# Editing a nanobody against a Pantoea DUF3225 protein

The target is a DUF3225 domain-containing protein from an unclassified Pantoea, possibly just one domain of it.

Target sequence: MIMNDPKTVREITDIVKAYDKALIENDLDAINAFFLNSEEIVRYGPNENLYGAKAIAAFRAARPAGPKPRSVTAIHVIVTGKDHAIAHTEFFTPDSDKCGRQTQCWSRFPDGWKIIGAHVSYIS

The binder is a nanobody, starting from this sequence: QVQLQESGGGLVQPGGSLRLSCAASGSTFNIVRMGWYRQAPGKQRELVAAILFNGGTDYADSVKGRFTISRDNAKNTVYLQMNSLKPEDTAVYYCTAKKATELLPYWGQGTQVTVSS

Backbone model:
Amino acid sequence: MIMNDPKTVREITDIVKAYDKALIENDLDAINAFFLNSEEIVRYGPNENLYGAKAIAAFRAARPAGPKPRSVTAIHVIVTGKDHAIAHTEFFTPDSDKCGRQTQCWSRFPDGWKIIGAHVSYIS
Amino acid sequence: QVQLQESGGGLVQPGGSLRLSCAASGSTFNIVRMGWYRQAPGKQRELVAAILFNGGTDYADSVKGRFTISRDNAKNTVYLQMNSLKPEDTAVYYCTAKKATELLPYWGQGTQVTVSS
């Protein structure tokens, strides 16, 4: 199994940056398109558990102001083979000096890379 | 490594304005968040306003619409414009700076703001 193929690492890094841009812009169609359209995926947020793509989309639609502004300070990527990756993003929001951490599990599908699981937390 | 120098505090009448400044010096390369906290006697220190390197801001509900935070990245300086001041705004105001790579933020020495007739 190939580990951290440089082309695939770059591809995932660029997609994670595109996700962050969509998040900051509160572009709901773009954000939702990054997630696999499956009821089997899970997103754990800082204050909520979201089970399935419908729940994830509904959560974002119910938040009219969108997420807090944030500044990304690190992205860590690990790729196994050419079709699977984990991305860790470290970020800060203006309301706290605590580091936020977002982990995303990515898999390649015929129509592109999709998030199949996600977790967001803040250091205590 | 990072030194924070606050200025602009003082005594002001209700309804008045003050502008606080905080200049960061030393190893300022990766400061990602700066802000202002305040502490009144007998109360917990609370966030007043903060600003990220990329311009994102947050404000305490009690100061929204009256206070504005801004940052001059070239000078590593943050400003707090405080308008429509109330006696409840009386506190020591502390500047803070957070470097991305360090667990704990840096704090200034504080500057007194007193709103009184």
């Amino acid at each position: 199994m190939i580990m951290n193929d440089p082309k695939t690492v770059r591809e995932i890094t660029d997609i994670v940056k595109a996700y962050d841009k969509a998040l900051i812009e509160n572009d709901l169609d773009a954000i939702n398109a990054f997630f696999l359209n499956s009821e089997e995926i899970v997103r754990y947020g800082p204050n909520e558990n979201l089970y399935g793509a419908k729940a994830i989309a509904a959560f974002r639609a119910a938040r009219p102001a969108g997420p807090k502004p944030r500044s990304v300070t690190a992205i860590h990527v690990i790729v196994t083979g050419k079709d699977h990756a984990i991305a860790h993003t470290e970020f800060f929001t203006p309301d706290s000096d605590k580091c936020g951490r977002q982990t995303q599990c990515w898999s390649r599908f015929p129509d592109g890379w999709k998030i199949i699981g996600a977790h967001v937390s803040y250091i205590s | 490594q990072v030194q924070l120098q606050e200025s602009g505090g003082g005594l002001v009448q209700p309804g008045g304005s003050l502008r606080l400044s905080c200049a960061a010096s030393g190893s300022t390369f990766n400061i990602v968040r700066m802000g202002w906290y305040r502490q009144a006697p007998g109360k917990q220190r609370e966030l007043v306003a903060a600003i990220l390197f990329n311009g994102g801001t947050d404000y305490a509900d009690s100061v929204k619409g009256r206070f504005t935070i801004s940052r001059d990245n070239a000078k590593n300086t943050v400003y707090l414009q405080m308008n429509s001041l109330k006696p409840e705004d009386t506190a020591v105001y502390y500047c803070t700076a957070k470097k991305a790579t360090e667990l704990l933020p840096y704090w200034g020495q504080g500057t007194q703001v007193t709103v009184s007739s």

The target site combines strand residues S71, T73 and F92 with loop residues P69, R70, T93 through K98, I123 and S124. Numbering is sequential along each chain, without an antibody scheme.

All structures and binding effects here are computed rather than measured, and may be mistaken. Each variant edits the incumbent, the best design so far, and is compared with it.

## 1. What does L52V+N54D do in CDR2?

Prediction: The pair is computed to be strongly unfavorable. Binder L52 rests against target R70, F92, T93 and P94, while binder N54 touches S71 and hydrogen-bonds to the R70 backbone. Valine has less reach, and aspartate lacks asparagine's side-chain hydrogen-bond donor. Either could matter, but the variant has no reliable placement to inspect. The starting design remains the incumbent.

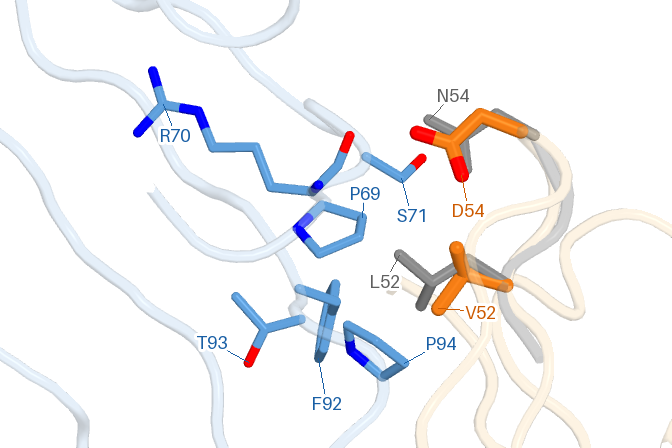
L52V+N54D laid onto the incumbent's pose near target R70, S71, F92 and P94, with old side chains gray, new ones orange and target residues blue. Only one of the repeated predictions is pictured each time, with dashes for its possible hydrogen bonds; a bond that most other predictions lack is treated as absent in the text.

## 2. How does L103Y fare in CDR3?

Prediction: This edit is predicted to be highly deleterious and is dropped. Binder L103 only grazes target I123, and with tyrosine the binding geometry becomes uncertain. Such a light starting contact does not explain so large an effect.

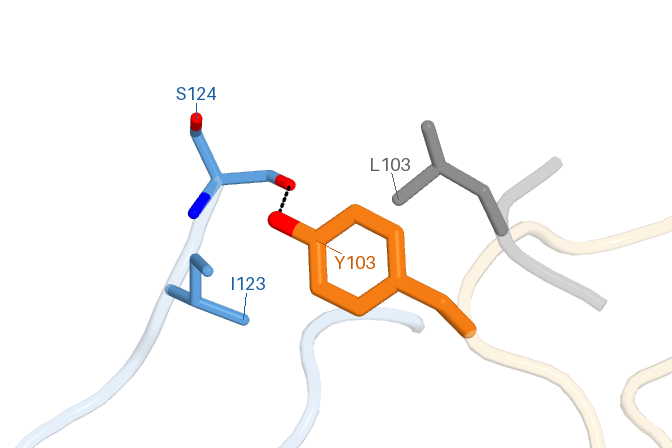
L103Y beside target I123 and S124.

## 3. What happens with L52M+P105V?

Prediction: The combination is computed to be very unfavorable and is discarded. Methionine brings a more flexible chain to binder L52's CDR2 contact, and valine removes the rigid CDR3 proline lying against target D97. Both might loosen the fit, though no dependable pose emerges to show it.

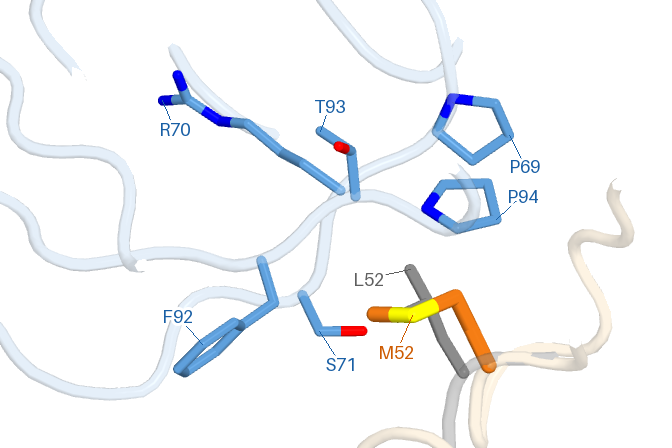
L52M near target R70, F92, T93 and P94.

## 4. What is the effect of V32Y+A100W?

Prediction: A strongly deleterious effect is predicted, so the incumbent stays. Binder V32 in CDR1 meets target T73 and F92, and binder A100 in CDR3 also meets T73. Two large aromatics may crowd this strand surface, which would explain why the variant finds no clear position.

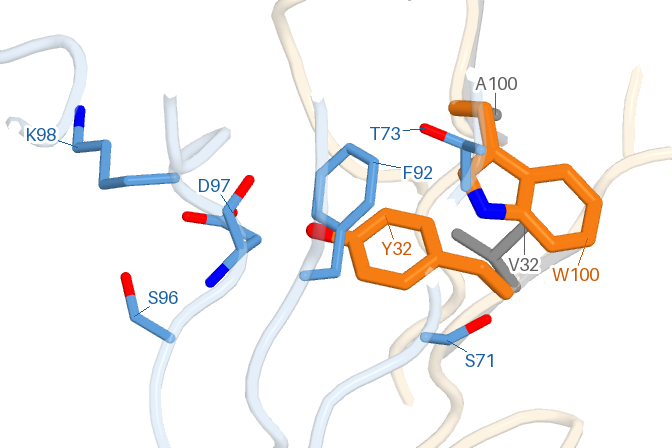
V32Y+A100W laid onto the incumbent's pose near target T73 and F92.

## 5. How does CDR2 respond to D58P?

Prediction: Proline is computed to be highly unfavorable and is not kept. Binder D58 lies against target P94 and D95; after the edit, the complex is poorly defined. Proline restricts the backbone and removes its amide hydrogen, so it may distort this end of CDR2.

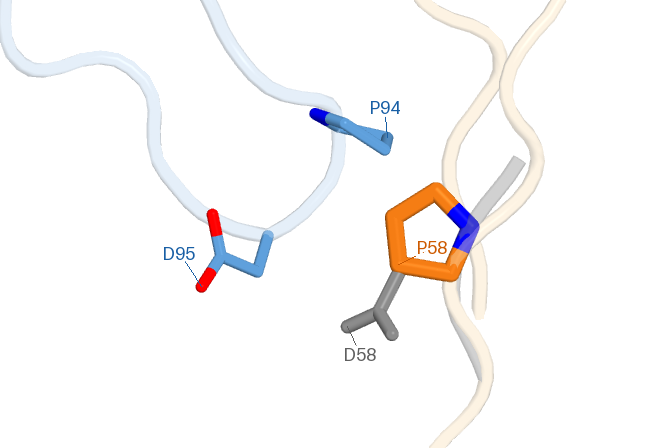
D58P laid onto the incumbent's pose beside target P94 and D95.

## 6. What does G56I change?

Prediction: The edit is predicted to be deleterious, though less severely than those before it, and is set aside. Binder G56 in CDR2 just brushes target P69 and P94. Isoleucine leaves the pose in doubt, perhaps because the loop needs glycine's backbone freedom or lacks room for a side chain.

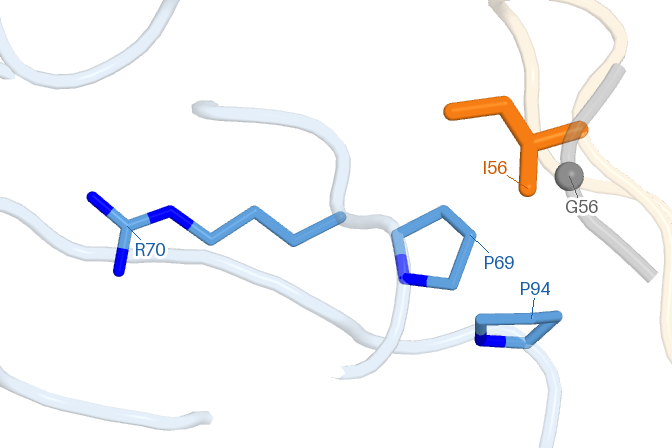
G56I near target P69, R70 and P94.

## 7. Where does L52D+N54S lead?

Prediction: This CDR2 variant is computed to be strongly unfavorable, leaving the incumbent in place. Aspartate puts a charge where binder L52 offers a hydrophobic surface to target F92 and P94. Serine may be too short to keep binder N54's bond to the target R70 backbone. No trustworthy pose is available to check either idea.

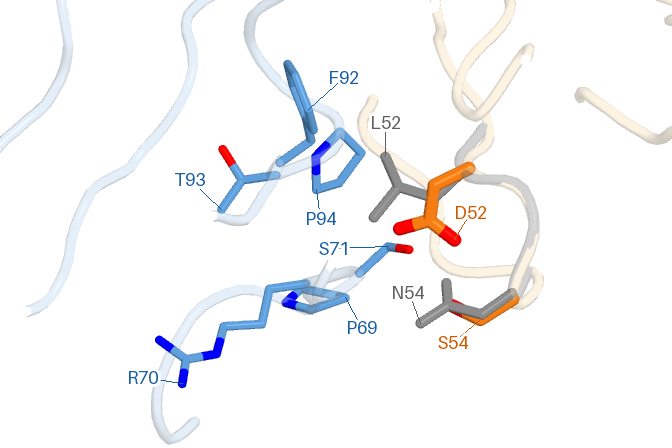
L52D+N54S laid onto the incumbent's pose near target R70, S71, F92 and P94.

## 8. What does R33K do in CDR1?

Prediction: The swap is predicted to be highly deleterious and is rejected. Binder R33 hydrogen-bonds to the backbone of target P94 and S96 and lies against S96 and D97. Lysine keeps the charge, yet the nanobody no longer docks convincingly. Arginine's broad guanidinium group probably spans backbone carbonyls in a way that lysine's single amine cannot.

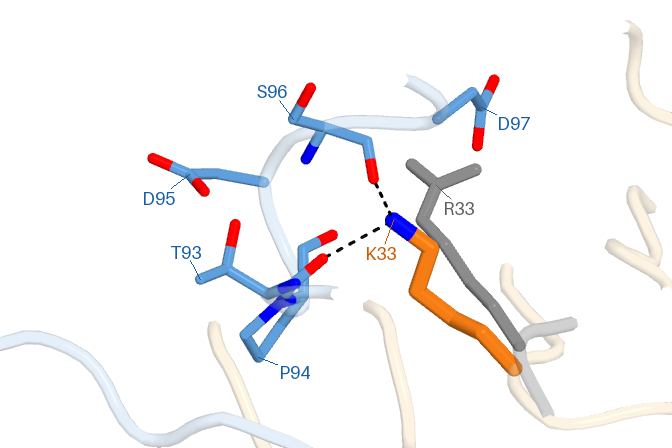
R33K beside target P94, S96 and D97.

## 9. What about R33K+K98N?

Prediction: Together these edits are computed to be very unfavorable, and neither is kept. Binder K98 in CDR3 touches target F92 and D97, and asparagine removes both length and positive charge near that acidic residue. The pose is again unresolved. Since R33K alone has a large effect, the role of K98N is unknown.

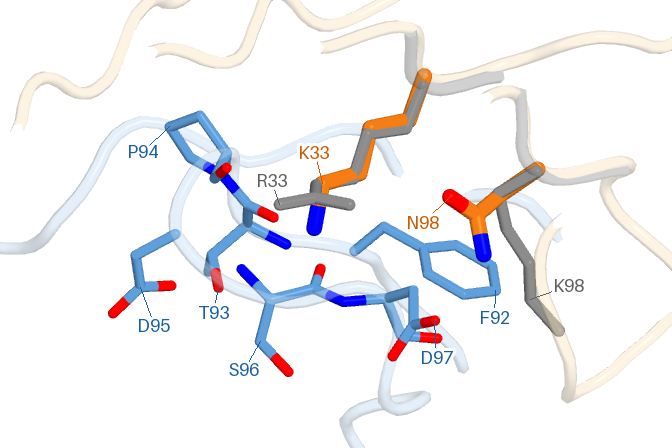
R33K+K98N laid onto the incumbent's pose near target F92, P94, S96 and D97.

## 10. How does L52T+D58F compare?

Prediction: This CDR2 pair is predicted to be deleterious, so the starting design stays. Threonine is shorter and more polar than binder L52 and may cover target F92 less well. Phenylalanine could suit target P94, but with the placement uncertain, the two effects cannot be separated.

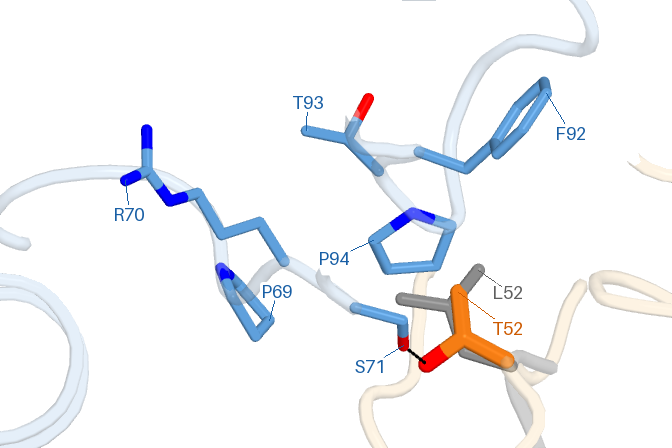
L52T near target R70, F92, T93 and P94.

## 11. What does A100S+L103F do in CDR3?

Prediction: The pair is computed to be favorable and becomes the incumbent. Binder S100 keeps alanine's contact with target T73 and also reaches F92. Binder F103, like leucine, only skims target I123. A small increase in size may improve the fit at position 100, but neither edit is tested alone.

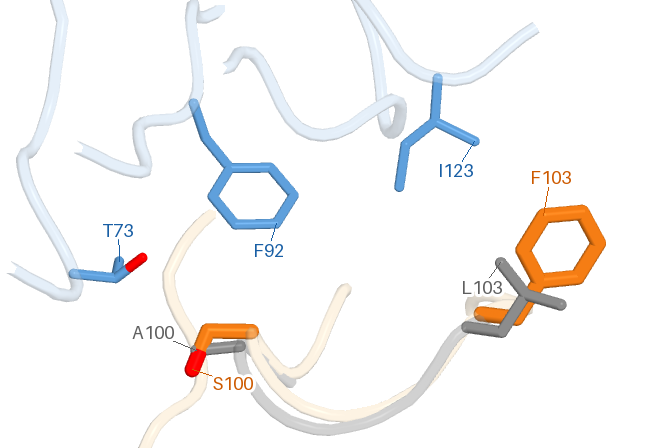
A100S+L103F beside target T73, F92 and I123.

## 12. How does D58Y fare in CDR2?

Prediction: Tyrosine is predicted to be beneficial and is carried forward. Binder Y58 touches the same target residues as aspartate, P94 and D95. Its ring plausibly gives the proline a broader contact surface, and the edit removes a negative charge beside D95.

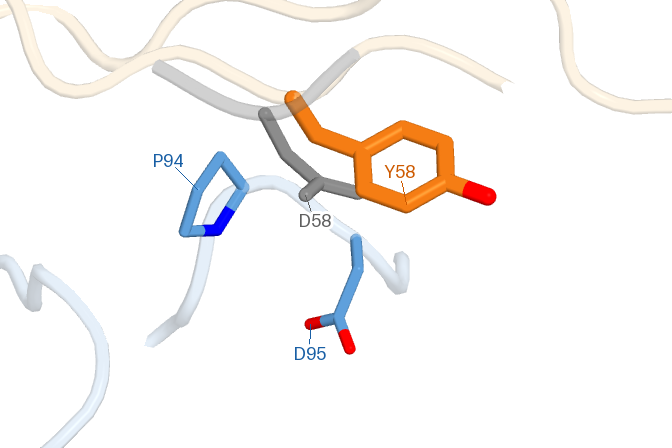
D58Y beside target P94 and D95.

## 13. What follows from L52V+G56L?

Prediction: These CDR2 edits are computed to be strongly unfavorable and are dropped. Binder L52 now contacts target S71 as well as R70, F92, T93 and P94. Shortening it may leave a gap, while replacing binder G56 may strain the loop near target P69. The variant has no credible pose to distinguish these possibilities.

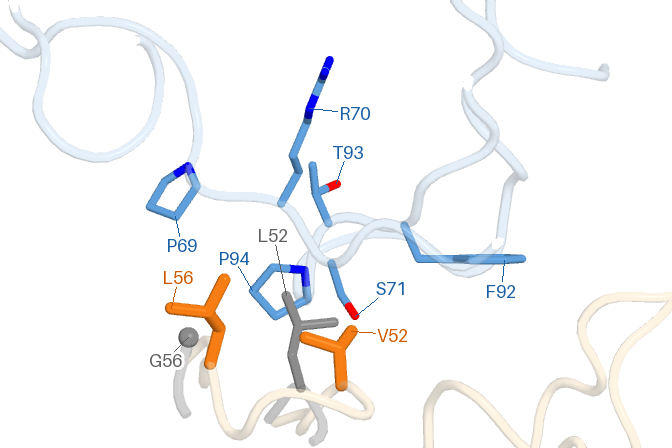
L52V+G56L near target P69, R70, F92 and P94.

## 14. What is the effect of F53D+F103Y?

Prediction: The combination is predicted to be strongly beneficial and becomes the incumbent. In CDR2, binder F53 has no consistent target contact, whereas D53 hydrogen-bonds to target S71. In CDR3, binder Y103 settles against target I123 and hydrogen-bonds to target K98 and the S124 backbone, a role suited to its added hydroxyl.

These gains appear to outweigh the loss of a salt bridge that the previous incumbent makes between binder R33 and target D97. Neither edit can take sole credit. Tyrosine 103 is predicted to be highly deleterious in variant 2, so its value seems to depend on the other changes now present.

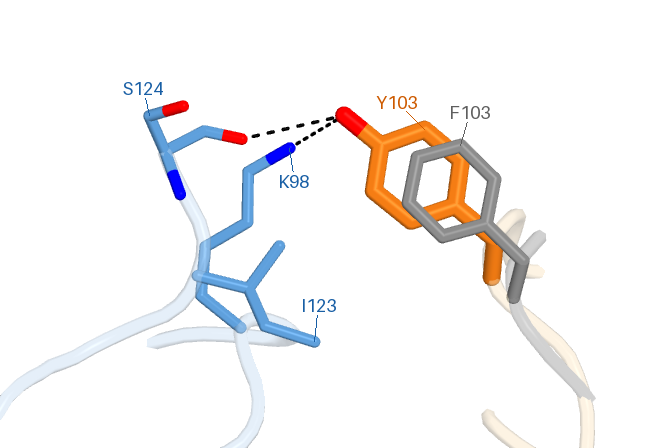
F103Y beside target K98, I123 and S124.

## 15. What does D53N+Y58D do in CDR2?

Prediction: A large unfavorable effect is computed, and the incumbent stands. Asparagine may alter binder D53's hydrogen bond to target S71, while aspartate removes the ring beside P94 and restores a negative charge near D95. The arrangement becomes unreliable. Undoing D58Y probably contributes, but D53N's share is unknown.

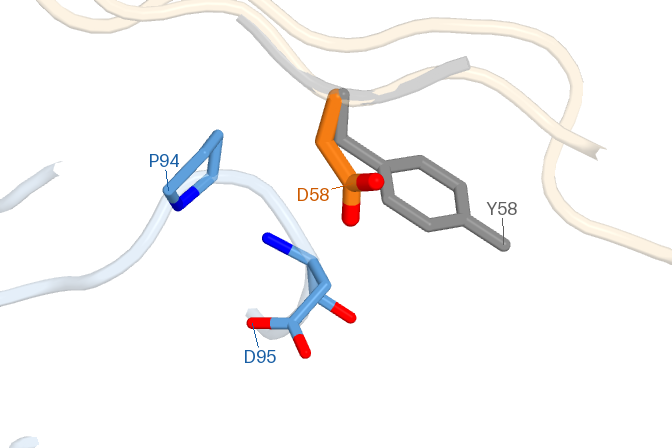
Y58D laid onto the incumbent's pose beside target P94 and D95.

## What this target wants from a binder

The best design is variant 14, carrying F53D+D58Y+A100S+L103Y relative to the start. It is predicted to bind far better, with a confidently modelled interface.

Final sequence: QVQLQESGGGLVQPGGSLRLSCAASGSTFNIVRMGWYRQAPGKQRELVAAILDNGGTYYADSVKGRFTISRDNAKNTVYLQMNSLKPEDTAVYYCTAKKSTEYLPYWGQGTQVTVSS

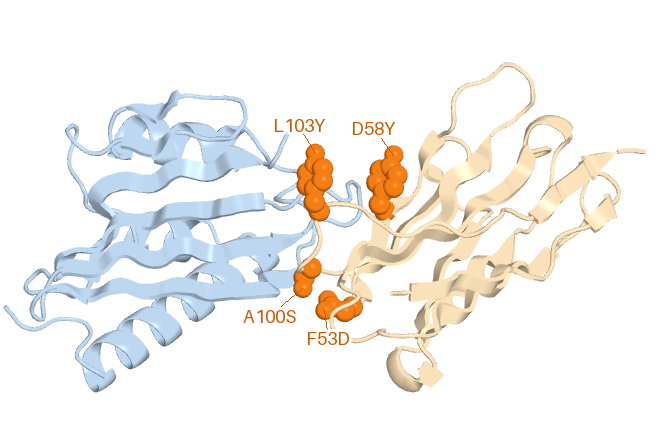
The final complex, with the target pale blue, the binder pale orange and side chains that differ from the start as orange spheres.

The predictions favor keeping binder R33 for hydrogen bonds to the target's P94 and S96 backbone, and binder L52 for hydrophobic contact around F92 and P94. Every variant altering L52 scores as unfavorable, though each carries a second edit. Binder N54 retains its bond to the target R70 backbone, while binder V32, framework L47, K98 and P105 supply supporting contacts.

Around that core, the predictions favor tyrosine at binder position 58 against target P94 and D95, and a small residue such as serine at 100 against T73 and F92. They also favor aspartate at 53 for target S71 together with tyrosine at 103 for target K98, I123 and S124.

They disfavor lysine at binder position 33, proline at 58, bulky replacements for G56, large aromatics at 32 and 100 together, and tyrosine at 103 as the only edit to the starting design.